The difficulty of this site is that it offers a binder several kinds of surface at once. The target is a bacterial RNA-binding S4 domain-containing protein, and the face in question is built mostly from strands. Acidic and basic side chains lie close together there, with small greasy patches between them and stretches of backbone that can still form hydrogen bonds. A binder has to cover the greasy parts without stranding a charge or placing like charges together. The binder here is a nanobody, a single antibody domain that makes most of its contacts through three loops, CDR1, CDR2 and CDR3.

Every verdict on binding below is a prediction drawn from a computed model of the interface, and neither the structures nor the outcomes have been measured.

Target sequence: MRLDVFLKASGVIKRRSLANELCDRGLVSVNGAKGKAGRVLKEGDIVDVKVGMYKYKLEVLSLPERKVNRLTEENFRILEKSVEKVDG
Starting nanobody: QVQLVESGGGLVQAGGSLRLSCAASGFTGGVWRMEWYRQAPGKEREGVALLLASGHGTRYADSVKGRFTISRDNAKNTVYLQMNSLKPEDTAVYYCNVLILSSGFSNKDYWGQGTQVTVSA

This is the structural model for those sequences.
């Protein structure tokens, strides 16, 4: 599953185009490295994303073989959700 | 300073068992993800076993399911790979990998130097 698709399907990012924009702006990381929108995720990947004033840390638990509109708590876990100021 | 030391490798006959250890030192706490990888001569490095950071369990490569088990001893900061029913195809250098999670975007990735496992026919 692509990173941008994952972010939308998780519900953390409402639109895939916004997920792509955040990736381009360096506001998404995978395992501590800059997240490219087309990156294929695997189980155990740690995804950090900043959207607005919110910061999320997600763990990929499992990924469906078939296309889905929405991921469930079987697929990912929110490890951290916080309010953060814009990086300086 | 986090350091990872693998041990427990060696030469074993097919059908035998080995237990690999990955001892972490310099660990300052926090949430971490642990993986075992392996690399056979002439092949790409591949993931073998995964211990999820959230504590939601383990994952295994299809080639080792039912034969290998990853486990953790939190008191010793050590992760194990129990390898049963070993095959010559399991011959590789085995690496432990730890991702230490931070509250920011700066998760830190650590690797051991590897331990050789050789399975003879």
């Amino acid at each position: 599953m692509r990173l941008d698709v994952f972010l939308k399907a998780s519900g953390v990012i409402k639109r895939r185009s916004l997920a792509n924009e955040l990736c381009d702006r360096g506001l998404v990381s995978v395992n501590g490295a800059k997240g490219k929108a087309g990156r294929v995720l695997k189980e155990g990947d740690i995804v950090d994303v900043k959207v607005g004033m919110y910061k999320y840390k997600l763990e990929v638990l499992s990924l469906p073989e078939r296309k889905v509109n929405r991921l469930t708590e079987e697929n990912f876990r929110i490890l951290e959700k916080s309010v953060e100021k814009v990086d300086g | 300073q986090v350091q990872l030391v693998e041990s427990g490798g060696g030469l074993v006959q097919a059908g035998g068992s080995l237990r690999l250890s990955c001892a972490a030192s310099g660990f300052t706490g926090g949430v971490w993800r642990m993986e075992w990888y392996r690399q056979a001569p002439g092949k790409e490095r591949e993931g073998v076993a995964l211990l999820l950071a959230s504590g939601h369990g383990t994952r295994y490569a299809d080639s080792v399911k039912g034969r290998f088990t990853i486990s953790r001893d939190n008191a010793k900061n050590t992760v194990y790979l129990q390898m049963n029913s070993l095959k010559p195809e399991d011959t590789a250098v085995y690496y432990c990998n730890v991702l230490i999670l931070s509250s920011g975007f700066s998760n830190k990735d650590y690797w051991g130097q590897g331990t050789q496992v050789t399975v003879s026919a």

Residues are numbered sequentially along each chain, not by an antibody scheme. In the starting model, CDR1 and CDR2 cover the acidic edge. Binder Glu35 forms a salt bridge with target Lys42, binder Arg59 forms one with target Glu43, and binder Leu50 and Leu52 lie against target Glu43 and Glu59. CDR3 runs along the strands, where binder Leu99 and Leu101 reach target Ile46 and binder Phe105 covers a patch from target Leu27 to Lys50. This design is the first template. Each variant is compared with the current template and replaces it only if it is predicted to bind better.

The first variant carries two mutations, Leu52 to Ser in CDR2 and Phe105 to His in CDR3, and is predicted to bind far worse. In the template, Leu52 packs against target Glu59, while Phe105 spreads over target Leu27, Val28, Ser29, Asp48, Val49 and Lys50. In the variant, the model cannot place either new side chain reliably. Both replacements are more polar, which probably weakens the greasy contact, but the pair does not show which mutation matters more. The template stays.

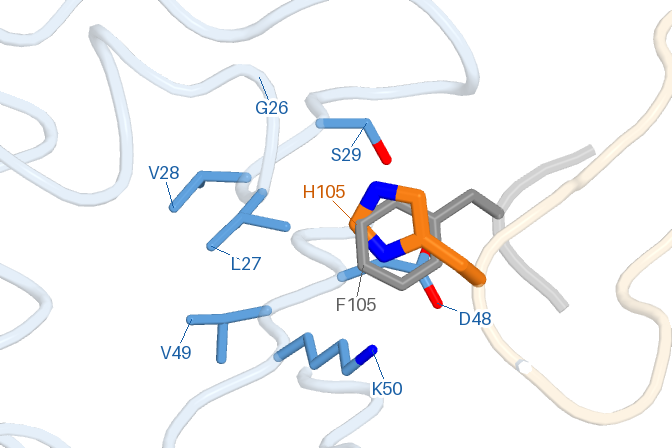
Binder Phe105 to His, with the old side chain in gray, the new one in orange and target residues including Leu27, Val28, Asp48 and Lys50 in blue. In every panel, a dashed line is a polar contact in that particular model; the discussion ignores those that don't recur across predictions.

Next comes Ser102 to Pro, in the middle of CDR3. Predicted affinity falls sharply. The backbone of Ser102 hydrogen-bonds to target Lys57, and Pro102 loses that bond, making only marginal contact with target Lys57 and Glu80. Neighboring Ser103 gains a hydrogen bond to target Glu80, but Leu50 no longer packs on target Glu43. Proline's rigid ring probably keeps the loop from holding its earlier shape. The template is unchanged.

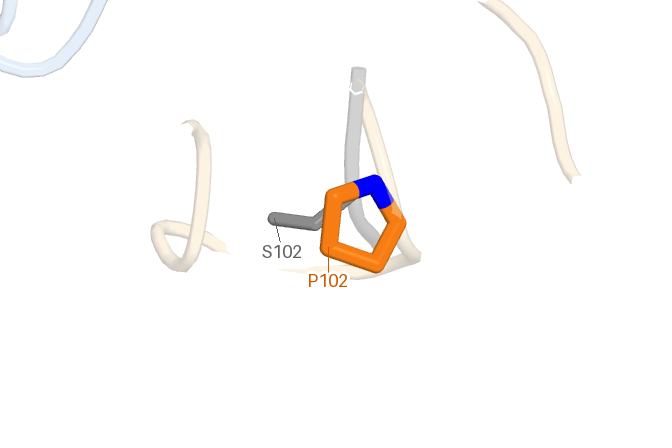
Binder Ser102 to Pro, where no target residue is close enough to be drawn.

Another variant pairs Phe105 to Lys with Asn107 to Ser, both in CDR3, and the combination is expected to hurt binding badly. Before the change, Phe105 covers its greasy patch and Asn107 hydrogen-bonds to target Asp48 and Lys57. Afterward, neither position has a dependable modelled placement. A charged lysine is likely a poor substitute for an aromatic ring on target Leu27 and Val28, though the share owed to Asn107 remains unknown. The same template goes forward.

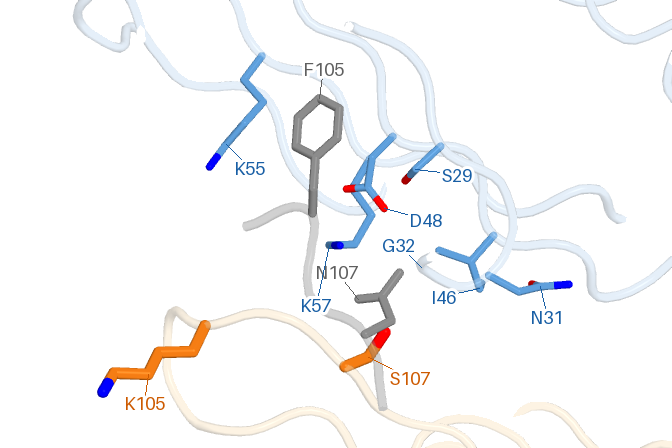
Binder Phe105 to Lys and Asn107 to Ser, laid onto the earlier design's pose near target Ser29, Asn31, Ile46, Asp48 and Lys57.

Ser54 to Asp in CDR2 is then combined with Gly104 to Tyr in CDR3. Together they are predicted to be helpful, and this variant becomes the template. Ser54 gives up its hydrogen bonds to target Glu59, and Asp54 makes no lasting contact. Gly104 loses its backbone hydrogen bond to target Lys57, but the Tyr104 side chain packs on target Lys55, Tyr56, Lys57, Glu80 and Ser82. It also hydrogen-bonds to Ser82 and to the backbone of Lys55, Lys81 and Ser82. The backbones of Ala53 and Phe105 gain bonds to target Arg77 and Asp48, while Leu101 stops packing on target Lys57. The new aromatic surface is a plausible source of the gain, but the mutations were not separated.

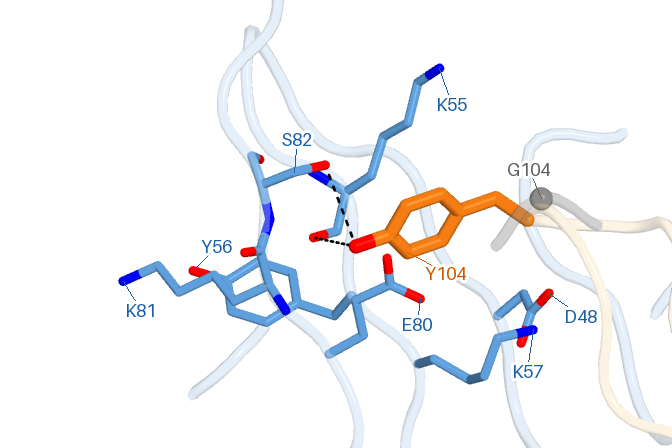
Binder Gly104 to Tyr, near target Lys55, Tyr56, Lys57, Glu80 and Ser82.

With Tyr104 now in the template, Tyr104 to Trp is predicted to bind worse. Trp104 packs on the same five target residues, Lys55, Tyr56, Lys57, Glu80 and Ser82, but all of the tyrosine side chain's hydrogen bonds are gone. The larger ring system may also fit this spot less comfortably. Tyr104 is kept.

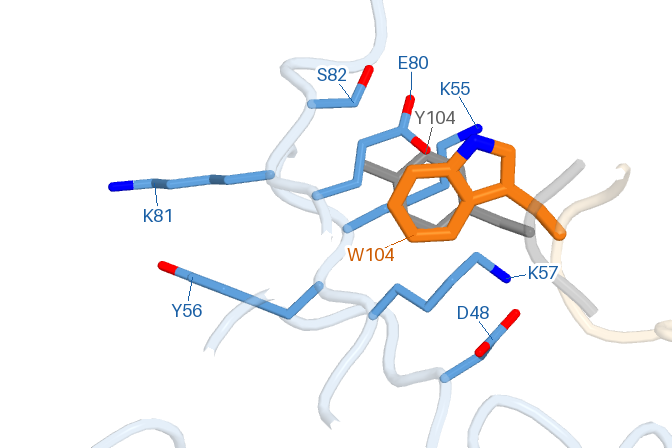
Binder Tyr104 to Trp, near target Lys55, Tyr56, Lys57, Glu80 and Ser82.

Tyr104 to Lys is predicted to be very harmful. Lys104 holds no stable contact with the target, so both the packing and the hydrogen bonds of Tyr104 disappear. The damage spreads to Phe105, which stops packing on target Leu27, Val28 and Ser29. A likely reason is charge, since target Lys55, Lys57 and Lys81 are all nearby. The template does not change.

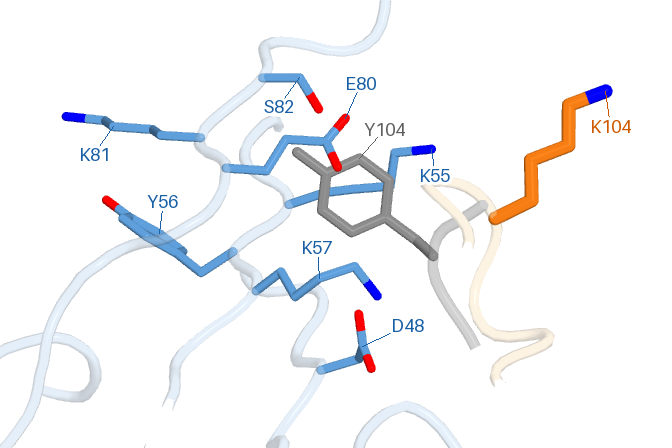
Binder Tyr104 to Lys, near target Lys55, Lys57, Glu80 and Lys81.

At the same position, Tyr104 to Gln is also expected to hurt, though less severely than lysine. Gln104 makes no lasting contact either, and Phe105 loses its backbone hydrogen bond to target Asp48. Glutamine is polar and uncharged, but it has no aromatic ring to spread over the strands, which may explain the loss. Tyr104 remains.

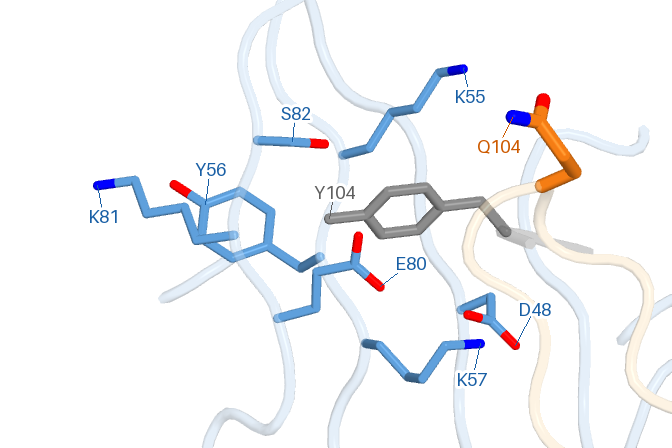
Binder Tyr104 to Gln, near target Lys55, Tyr56, Lys57, Glu80 and Ser82.

In CDR2, Leu50 to Tyr brings a large predicted loss. Leu50 packs on target Glu43 and Gly44, whereas the model finds no trustworthy position for Tyr50. The bulkier side chain may be too large for this close contact. The template is retained.

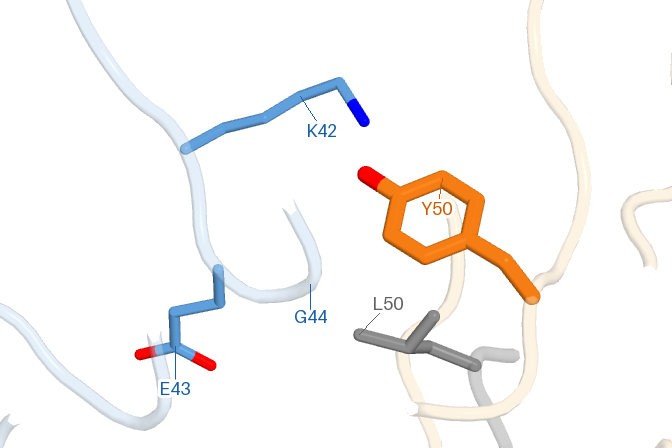
Binder Leu50 to Tyr, near target Lys42, Glu43 and Gly44.

A double variant, Leu50 to Ile with Phe105 to Asp, is predicted to bind far worse. Neither replacement settles into a reliable pose, so the contacts of Leu50 with target Glu43 and Gly44 and the broad packing of Phe105 cannot be counted on. Asp105 would put a negative charge near target Asp48, a probable source of trouble, but the effect of Ile50 cannot be separated. Neither mutation is carried forward.

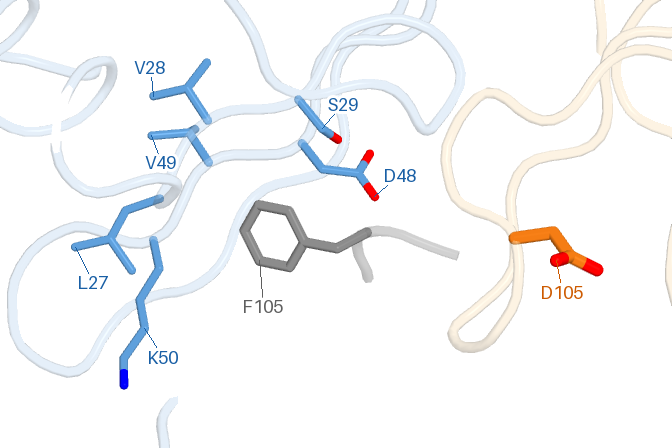
Binder Phe105 to Asp, laid onto the earlier design's pose near target Leu27, Val28, Asp48, Val49 and Lys50.

Tyr104 to Phe removes a single hydroxyl group, and predicted affinity rises. The variant becomes the new template. Phe104 gives up every hydrogen bond made by the tyrosine side chain, yet it keeps all the packing on target Lys55, Tyr56, Lys57, Glu80 and Ser82 and adds Lys81. Leu101 packs on target Lys57 again. This suggests that a well-fitted greasy ring counts for more here than the hydrogen bonds.

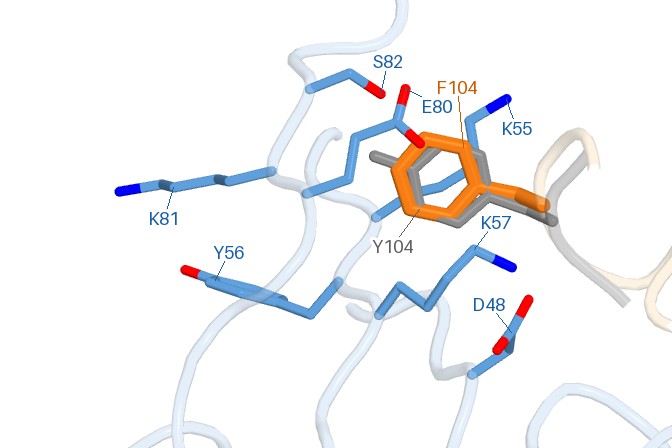
Binder Tyr104 to Phe, near target Lys55, Tyr56, Lys57, Glu80, Lys81 and Ser82.

Leu52 to Asn and Phe104 to Gly are made together, and the result is predicted to be strongly harmful. The template's Leu52 packs on target Glu59, and its Phe104 covers six target residues from Lys55 to Ser82. Neither Asn52 nor Gly104 is placed with any certainty. Glycine has no side chain with which to replace the ring, a likely part of the problem, but the two effects are entangled. Phe104 and Leu52 stay.

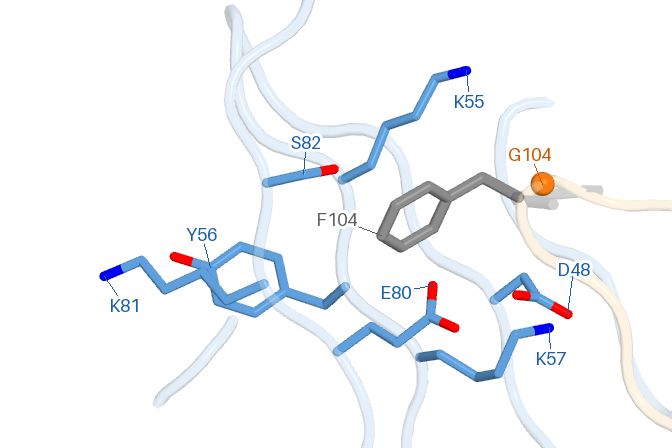
Binder Phe104 to Gly, near target Lys55, Tyr56, Lys57, Glu80, Lys81 and Ser82.

The pair Leu50 to Arg and Ala53 to Val, both in CDR2, is predicted to bind worse. Arg50 looks productive on its own terms: it forms a salt bridge with target Asp45, hydrogen-bonds to the backbone of Glu43 and packs on Gly44. Val53 keeps the backbone bonds of Ala53 to target Glu59 and Arg77 and adds packing on Glu59. Elsewhere, however, binder Glu35 loses its salt bridge with target Lys42, and Arg33 no longer packs on target Gly44, although it also moves away from the like charge of Lys42. The new charge pair probably does not repay what is disturbed around it. The template holds.

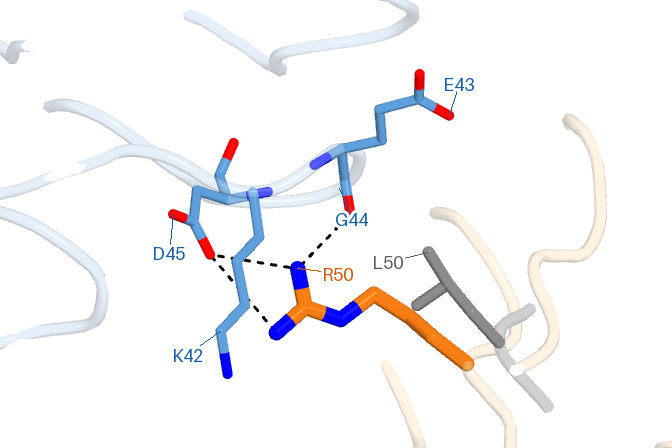
Binder Leu50 to Arg, near target Lys42, Glu43, Gly44 and Asp45.

Leu50 to Tyr returns, this time with Phe105 to Tyr, and the pair is expected to be severely harmful. Neither tyrosine has a convincing modelled position. Tyr50 was already predicted to be very harmful alone in the earlier template, so it may account for much of the loss, and the effect of Tyr105 cannot be judged. The template is unaltered.

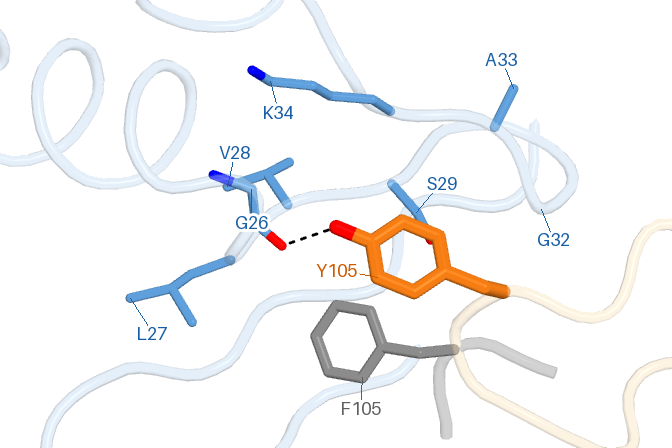
Binder Phe105 to Tyr, near target Leu27, Val28, Ser29 and Gly32.

Leu101 to Arg, in CDR3, lowers predicted affinity by a wide margin. Leu101 packs on target Ile46 and Lys57, while Arg101 has only a glancing contact with target Glu80. Binder Trp32 picks up packing on target Lys57, Leu79 and Glu80. Against that, Tyr37 loses a hydrogen bond to target Lys42, Ser102 loses its backbone bond to Lys57, and Phe104 leaves Lys81. A positive charge is probably a poor match for a spot beside Ile46 and Lys57. Leu101 is kept.

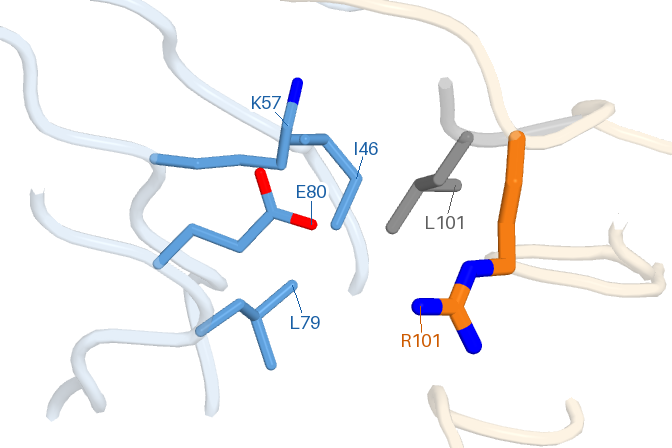
Binder Leu101 to Arg, near target Ile46, Lys57, Leu79 and Glu80.

Phe104 to Tyr is next paired with Phe105 to Ser, a variant predicted to bind far worse. Tyr104 shifts to target Asp48, Val49, Lys50 and Lys55 and hydrogen-bonds to the backbone of Leu27, taking over part of the ground that Phe105 covers. Ser105 is left with one hydrogen bond to target Ser29. Because Tyr104 served well in an earlier template, losing the ring at 105 is the likelier cause, though the pair does not prove it. Both phenylalanines remain.

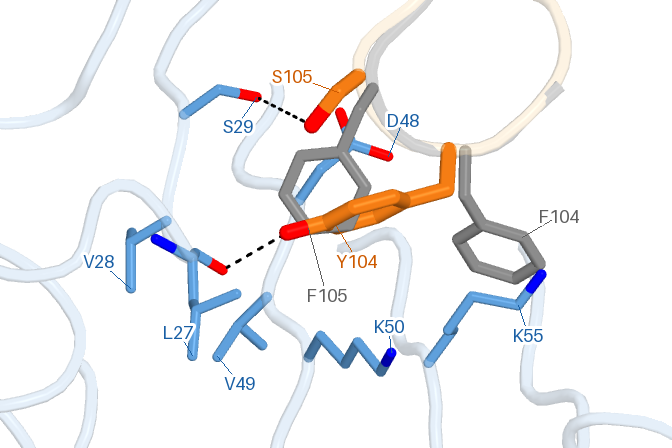
Binder Phe104 to Tyr and Phe105 to Ser, near target Leu27, Ser29, Asp48, Val49, Lys50 and Lys55.

Leu52 to Asn, now alone, is predicted to be very harmful. Leu52 packs on target Glu59, but Asn52 only grazes Glu59 and Leu61. Around it, Ala53 loses its backbone bond to target Arg77 and His56 stops packing there, while Asp54 gains packing on that arginine. The polar side chain appears unable to do leucine's packing job. The template keeps Leu52.

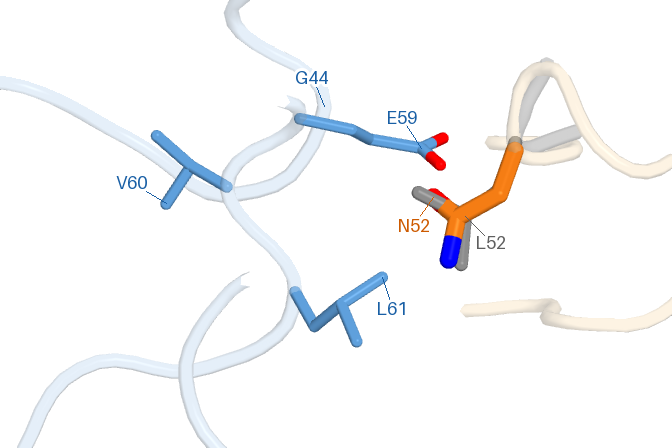
Binder Leu52 to Asn, near target Gly44, Glu59, Val60 and Leu61.

Asp109 to Tyr, toward the end of CDR3, is predicted to be harmful. Asp109 hardly contacts target Asn31, whereas Tyr109 both packs on it and hydrogen-bonds to it. Yet Tyr37 loses its hydrogen bond to target Lys42, and Leu50 stops packing on target Gly44. The larger side chain may disturb its surroundings, but the contacts do not fully explain the result. Asp109 stays.

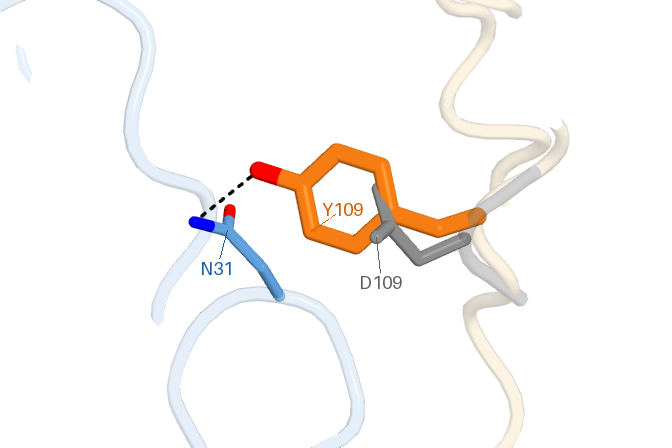
Binder Asp109 to Tyr, near target Asn31.

The best design overall is therefore the starting nanobody with Ser54 to Asp and Gly104 to Phe. It is predicted to bind far better than the start, with a confidently modelled interface.

Final nanobody: QVQLVESGGGLVQAGGSLRLSCAASGFTGGVWRMEWYRQAPGKEREGVALLLADGHGTRYADSVKGRFTISRDNAKNTVYLQMNSLKPEDTAVYYCNVLILSSFFSNKDYWGQGTQVTVSA

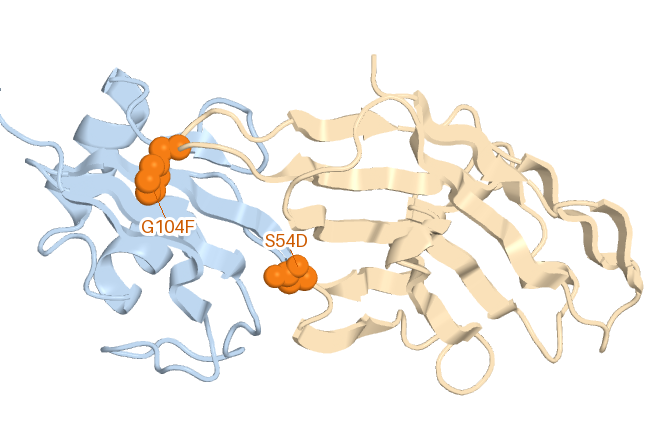
The whole final complex, with the target in pale blue, the binder in pale orange and the side chains that differ from the start as orange spheres.

What the predictions favor is a binder that lays greasy side chains over the strands and keeps its charges at the edge. Position 104 wants a flat aromatic ring against target Lys55 to Lys57 and Glu80 to Ser82: phenylalanine is preferred to tyrosine, and tryptophan, glutamine and lysine all fall short of tyrosine. Leucine is favored at 101, beside target Ile46 and Lys57, and at 52, against target Glu59, where arginine and asparagine respectively are costly. Leucine also looks best at 50. Tyrosine fails there alone, while isoleucine and arginine were tried only in pairs.

Phenylalanine at 105 seems important for covering target Leu27 to Lys50, but every replacement came with a second mutation, so that lesson is less certain. Asn107 is more uncertain still. Ser102 should be spared from proline, and Asp109 is preferred to tyrosine. Asp54 is compatible with the best design, but its own effect is unknown. The salt bridges from binder Glu35 to target Lys42 and from binder Arg59 to target Glu43 are sensible to preserve, although neither residue was mutated. Above all, the predictions advise against putting a charge where a greasy side chain packs, and against assuming that a new hydrogen bond or salt bridge will repay contacts lost nearby.